Side-chain changes in a minibinder against a putative endonuclease

The target is a putative endonuclease, or possibly one domain of it: MGINIRAKGAEGERQVIKMLTPIIQDVMREMEFPQDKVDAALKMVQRNQNQSAVGGNDLSNTFGMSIEVKRQEQLAINTWWTQCENAAMRNNELPVLIFKQNNKPWRFITWGFLHCPGDKGGWTSVRARVEFNEETFKTWFRAWVRGQLLNGWEARI

The starting binder has this sequence: MKEVYKEGNTATAIIKSDDYDPKDPKSGKLKITVTKDDKGEYFLKLSGNMLPEKEDLKELVELLQ

Co-folded model of the target and the binder:
């Protein structure tokens, strides 16, 4: 029995939540947050029920990231990225595009920075579009969450 | 251990920690690919379980100059 497109998208979002939530809880434990706050993080990241008509930002309470999740076979990466970047700009957040095809690994795209020679013989930074595999993304996400918690980020209800 | 090379518009670094073991998923590994397209835009691809260091990224950008 085939999975319908709407259910496949919703399941993709739930799978990403299952990926991110343990990392958040682990970081909170490492930072010695009270157990009740660690337990509350289990329900912190959720599917966004008030999605904008223009798309993007599929998950709530993602530490300043505007996450777009795509679970479909036909790739439209540049179109998805534009939707994600526009949503992130409206929310003053970091765009993060996460997508998967059947029988292929999850792929993750966001902004990164490269150090390049500058005009005056020094070094500068230029923005680059970055793709991660899942394992490297989790490592980066863990560092991101820790940084945000250290700077006082709090979930919004 | 570190290998660095360039193929066309793409510079690649393959980095393995001193404790690298292909049978241990926690042992340190990272492949960094930097591509500069004909519009001068950069694309970075990371795979493995480590994050790139600034010096490794700088080296790859220099190869693409």
């Amino acid at each position: 029995m085939g999975i319908n497109i709407r259910a496949k998208g919703a399941e993709g979002e739930r799978q990403v939540i299952k990926m991110l939530t343990p990392i958040i809880q682990d970081v909170m434990r490492e930072m010695e947050f009270p157990q009740d706050k660690v337990d509350a993080a289990l329900k912190m990241v959720q599917r966004n029920q008030n999605q904008s008509a223009v798309g993007g930002n599929d998950l709530s309470n993602t530490f300043g990231m505007s996450i777009e999740v795509k679970r479909q076979e036909q790739l439209a990466i540049n179109t998805w990225w534009t939707q994600c970047e526009n949503a992130a700009m409206r929310n003053n957040e970091l765009p993060v595009l996460i997508f998967k095809q059947n029988n292929k690994p999850w792929r993750f795209i966001t902004w990164g920075f490269l150090h390049c020679p500058g005009d005056k013989g020094g070094w500068t930074s230029v923005r680059a579009r970055v793709e991660f595999n899942e394992e490297t993304f989790k490592t980066w996400f863990r560092a991101w969450v820790r940084g945000q918690l250290l700077n006082g980020w709090e979930a919004r209800i | 251990m570190k290998e660095v090379y360039k193929e066309g518009n793409t510079a690649t670094a393959i980095i393995k920690s001193d404790d690298y073991d292909p049978k241990d998923p926690k042992s340190g590994k990272l492949k960094i690919t930097v591509t500069k397209d004909d519009k001068g835009e950069y694309f970075l691809k990371l795979s493995g379980n480590m994050l790139p260091e600034k010096e490794d990224l700088k080296e790859l950008v220099e190869l693409l100059q």

Every structure and every effect on binding described here is computed rather than measured.

1. In this model, G48K appears to leave the binder much worse at binding the target. In the parent, our best design so far, G48 sits in a loop and hydrogen-bonds through its backbone to the target's N133 and T136. With lysine, the binder cannot be placed reliably. Such a close backbone approach may leave no room for a long side chain.

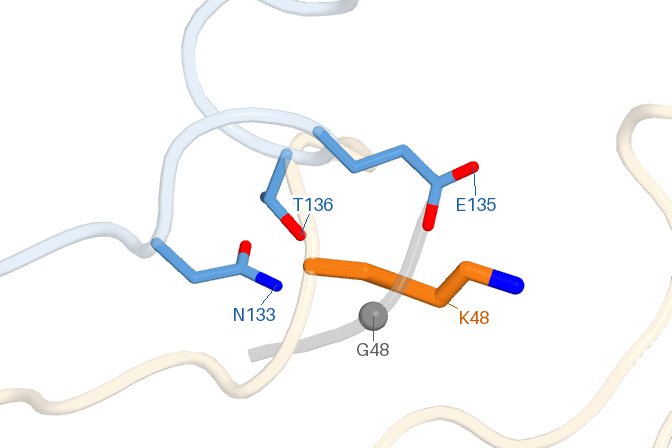
G48K is laid onto the parent's pose near N133, E135 and T136, with the old residue gray, the new one orange and target residues blue. Throughout, dashed lines are the polar contacts of just the one model drawn; the text follows the consensus of the predictions, so the two can differ.

2. The binder is altered by K58V, and its predicted grip stays about as it was. K58, in the binder's first helix, rests on the target's W123. Valine instead lies against H115, C116 and P117 and forms a backbone hydrogen bond with H115, while the binder's K54 picks up W123. The contacts rearrange without a net benefit, so we keep the parent.

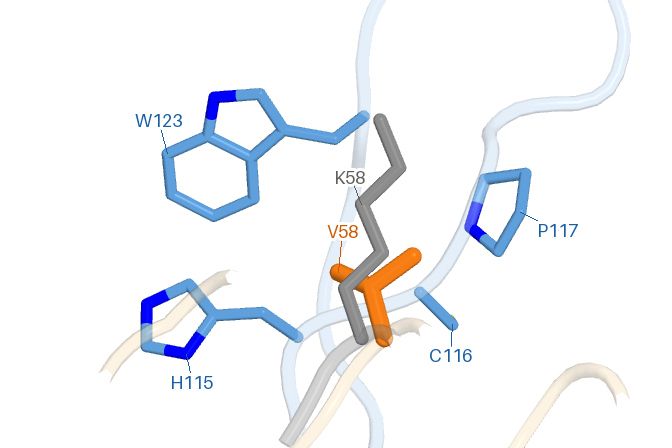
K58V is shown with the target's H115, C116, P117 and W123.

3. According to the prediction, the F43N variant binds worse than the parent. F43, on the binder's fourth strand, lies against the target's R129, and with asparagine the arrangement of the complex becomes uncertain. Arginine offers a long arm and a flat, charged tip, which an aromatic ring probably covers better than a small amide can.

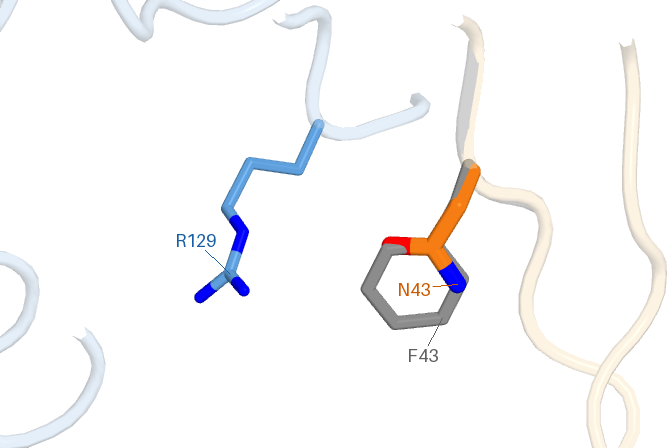
F43N is shown beside the target's R129.

4. Now Y42N: predicted binding deteriorates. On the same strand, Y42 makes backbone hydrogen bonding contact with the target's R129 and spreads its ring over L114, V126 and A128. The variant has no dependable pose. Those three side chains are nonpolar, and a short, polar asparagine is likely a poor partner for them.

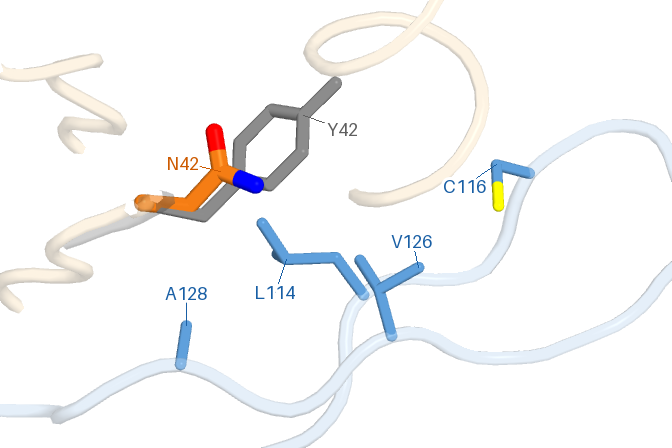
Y42N is shown among the target's L114, C116, V126 and A128.

5. L44V appears, in this model, to make the binder better at binding. Leucine and valine both touch the target's L114 and V130, and both pair through the backbone with R129 and E131, so the contacts alone do not explain the gain. Valine is more compact and generally favors strands, which may help here. This candidate becomes the parent.

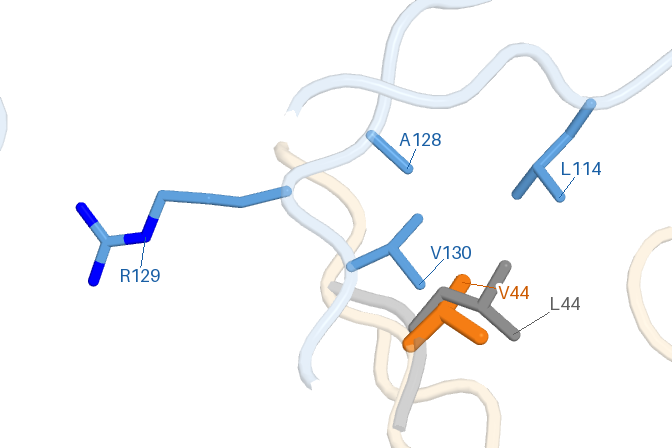
L44V is shown with the target's L114, A128, R129 and V130.

6. We alter the binder by E62D, and its modelled grip loosens. In the parent, E62 reaches from the first helix to the target's P117. With aspartate, the model cannot settle on a pose. The charge is the same, so the cost may come from shorter reach or from aspartate's weaker preference for helices.

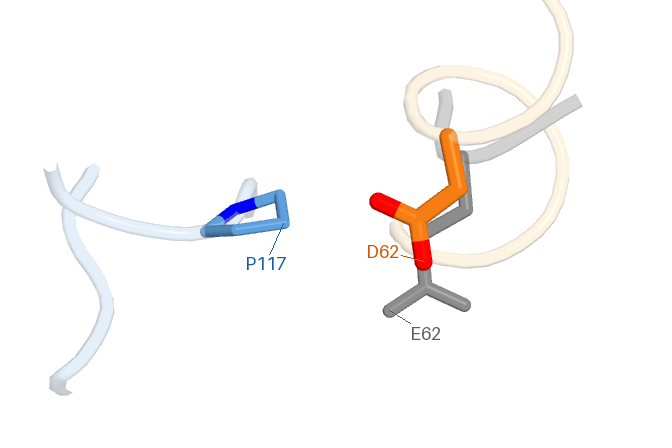
E62D is shown next to the target's P117.

7. The V44K variant is predicted to bind far worse than the parent. V44 nestles against the target's L114 and V130, and lysine leaves the binder without a credible placement. It would bring a charge between nonpolar side chains, right where the two backbones pair, and that is probably costly.

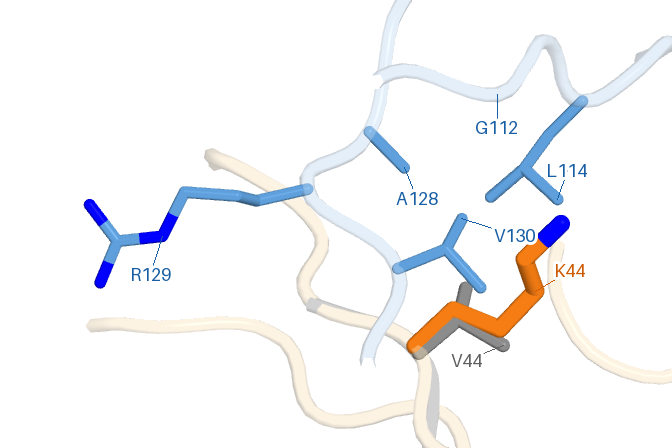
V44K is laid onto the parent's pose near the target's G112, L114, A128, R129 and V130.

8. Next, L57G: computed binding falls below the parent's. L57 extends from the first helix onto the target's L114, whereas glycine only grazes L114 and H115. Removing the side chain gives up hydrophobic contact, and glycine's flexibility may also weaken the helix.

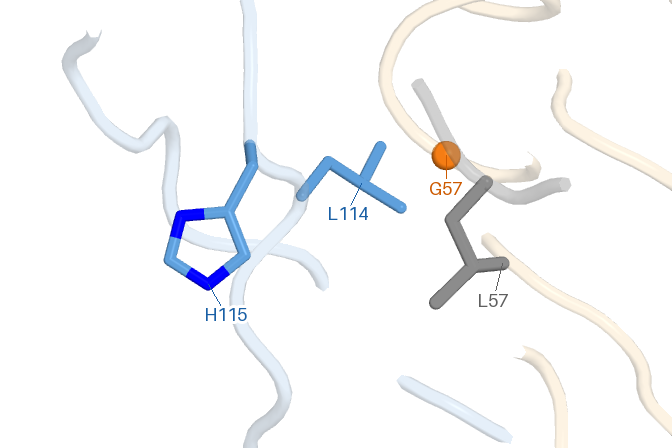
L57G is shown with the target's L114 and H115.

9. In this model, L46F leaves the binder much worse at binding. L46, on the fourth strand, fits against the target's V130 and F132 while its backbone bonds to E131 and N133. With phenylalanine, no reliable pose emerges. Both residues are hydrophobic, so the trouble is more likely the size and rigidity of the ring.

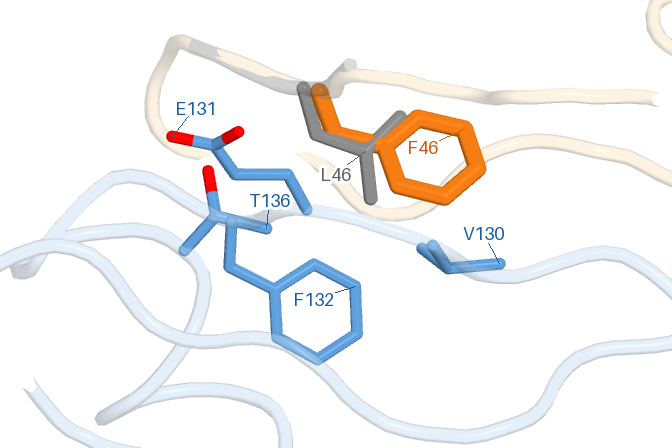
L46F is shown with the target's V130, E131, F132 and T136.

10. The binder receives L46I, and its predicted hold weakens. Isoleucine keeps leucine's contacts with the target's V130 and F132 and the backbone bonds to E131 and N133, so no missing partner accounts for the loss. It has the same size but branches closer to the backbone. Together with the phenylalanine result, this suggests a site that is particular about shape.

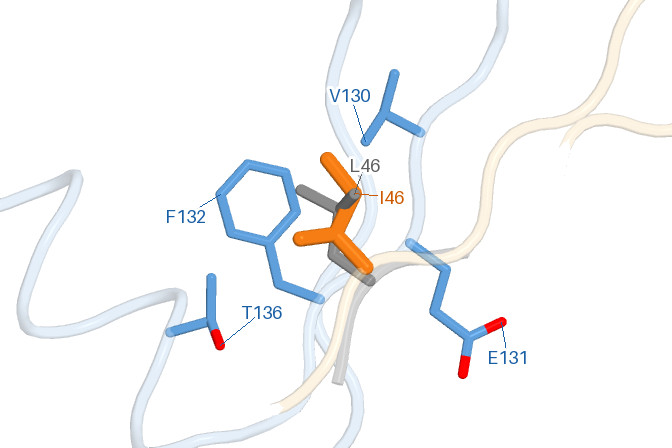
L46I is shown against the target's V130, E131, F132 and T136.

11. By the prediction, the Y42E variant binds far worse than the parent. Tyrosine covers the target's L114, V126 and A128, and with glutamate the complex is no longer well defined. The loss is large, where asparagine's was more moderate. Both remove the ring, but glutamate also brings a full charge to a nonpolar patch, which could explain the difference.

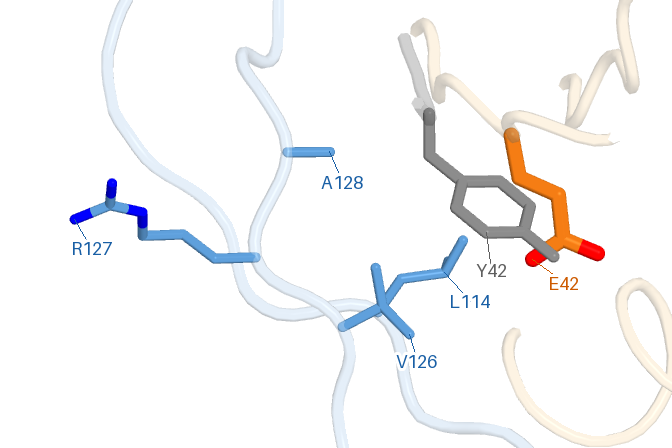
Y42E is shown near the target's L114, V126, R127 and A128.

12. With V44H, predicted binding deteriorates sharply. Valine's snug contact with the target's L114 and V130 gives way to a binder that cannot be positioned with any certainty. Histidine is both bulkier and more polar. Having seen leucine, valine, lysine and histidine here, we can infer that the site prefers a compact aliphatic side chain.

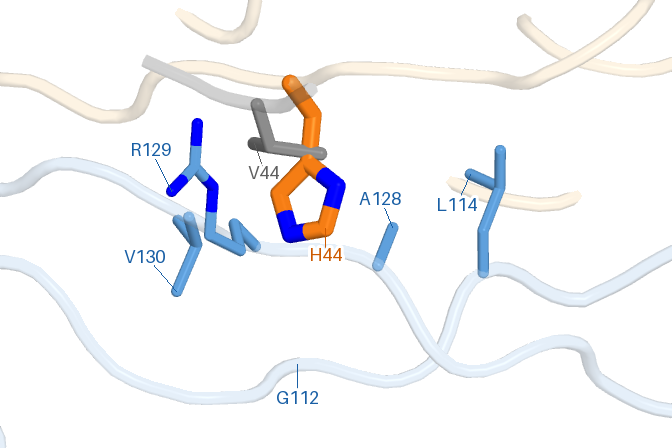
V44H is shown with the target's G112, L114, A128, R129 and V130.

13. In the model, F43L seems to leave the binder worse at binding. Phenylalanine lies along the target's R129, but leucine hardly reaches it. Since asparagine also loses ground here and hydrophobicity alone is not enough, the broad aromatic face is probably what suits the arginine.

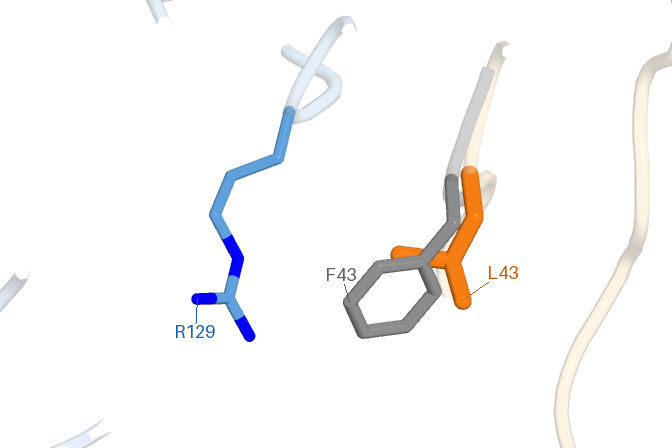
F43L is shown alongside the target's R129.

14. We change the binder by V34I, and its computed grip tightens. V34, on the third strand, only brushes the target's L114, whereas isoleucine packs against it. The extra carbon seems to close a small gap while keeping the branching that suits a strand. This candidate is the new parent, carrying L44V+V34I.

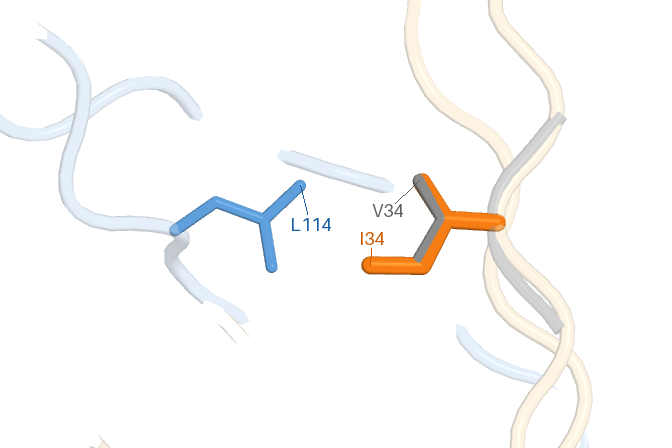
V34I is shown with the target's L114.

15. The prediction has the L57Y variant binding worse than the parent. Tyrosine touches the target's L114, as leucine does, but contacts disappear elsewhere: the binder's Y42 leaves A128, and G48 loses its backbone hydrogen bond to N133. The larger ring may nudge the binder out of position. With glycine also unfavorable, a medium-sized side chain looks best.

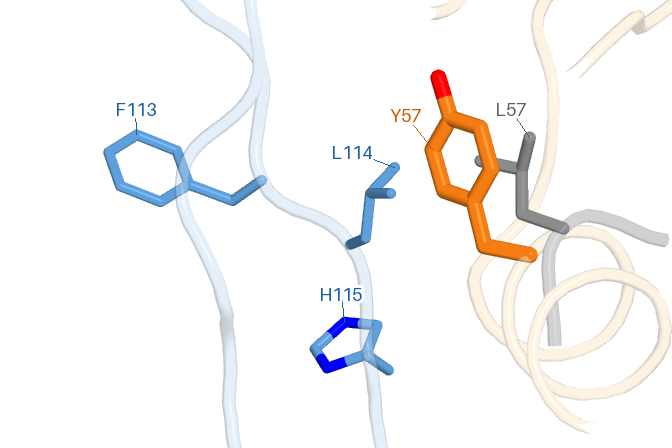
L57Y is shown near the target's F113, L114 and H115.

16. On to L51E: modelled binding drops steeply. L51, in the loop after the fourth strand, leans on T139 and W140 in a target helix. The glutamate variant finds no convincing pose. Tryptophan's broad ring suits a hydrophobic partner, and a carboxylate there would probably give up water with little in return.

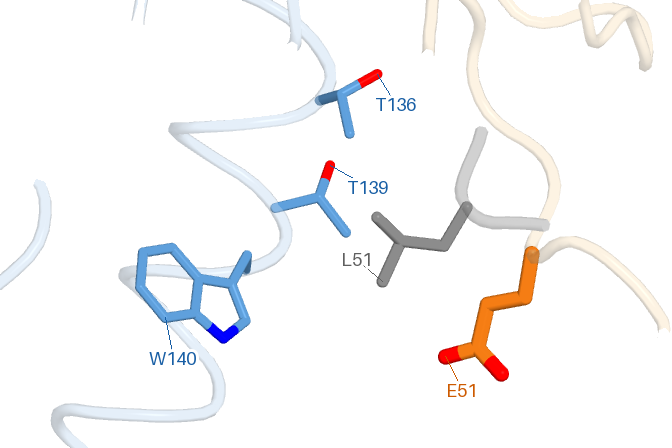
L51E is shown with the target's T136, T139 and W140.

17. In this model, L46H appears to make the binder much worse at binding. In the current parent, L46 touches the target's V130, F132 and T136 and pairs through its backbone with E131 and N133. Histidine leaves the placement in doubt. Both rings tried here, polar and nonpolar, cost far more than isoleucine, which again points to shape.

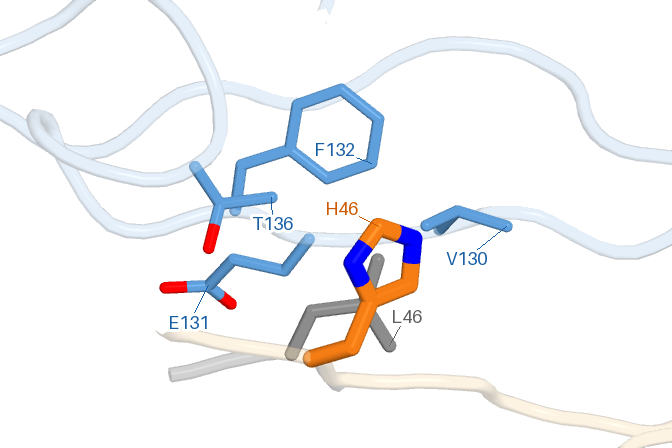
L46H is shown among the target's V130, E131, F132 and T136.

18. The binder is altered by S47Y, and its predicted grip tightens greatly. S47, at the end of the fourth strand, touches only the target's N133. Tyrosine lies across E131, F132 and N133 and hydrogen-bonds to E131, while the binder's N49 gains backbone hydrogen bonds to T136 and T139. A ring with a polar tip seems well matched to this partly polar surface, and it may help seat the neighboring loop. We keep the change.

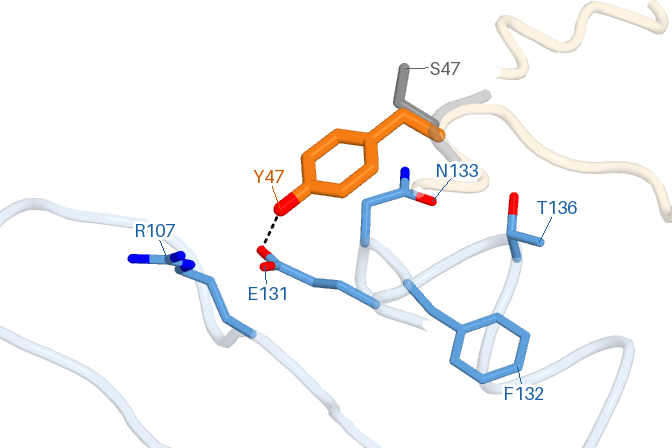
S47Y is shown with the target's R107, E131, F132, N133 and T136.

The best design overall carries V34I+L44V+S47Y and is predicted to bind far better than the start, with a confidently modelled interface: MKEVYKEGNTATAIIKSDDYDPKDPKSGKLKITITKDDKGEYFVKLYGNMLPEKEDLKELVELLQ

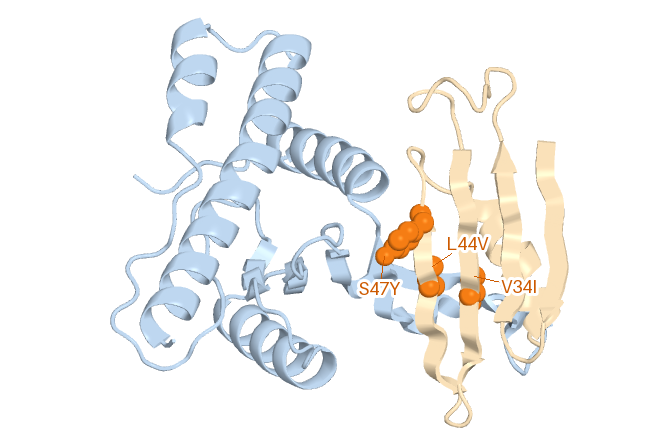
The final complex has the target in pale blue and the binder in pale orange, with side chains that differ from the start as orange spheres.

So what does this target want? The predictions favor a binder strand, here positions 42 to 47, that pairs through its backbone with the target's R129, E131 and N133. On one face, they favor tyrosine at 42 over V126 and A128, compact valine at 44 against L114 and V130, and leucine at 46 against V130 and F132. On the other, they favor aromatics: phenylalanine at 43 for R129, and tyrosine at 47 for E131 through N133.

Around that strand, the target's L114 is a hydrophobic hub, also met by the binder's I34, L57 and V61. The loop does best as modelled with glycine at 48 close to T136 and leucine at 51 on W140. In the helix, position 58 accepts lysine or valine, while 62 prefers glutamate to aspartate.

The predictions argue against charged or strongly polar replacements at 42, 44 and 51, lysine at 48, rings or early branching at 46, losing the ring at 43, and going much smaller or larger at 57.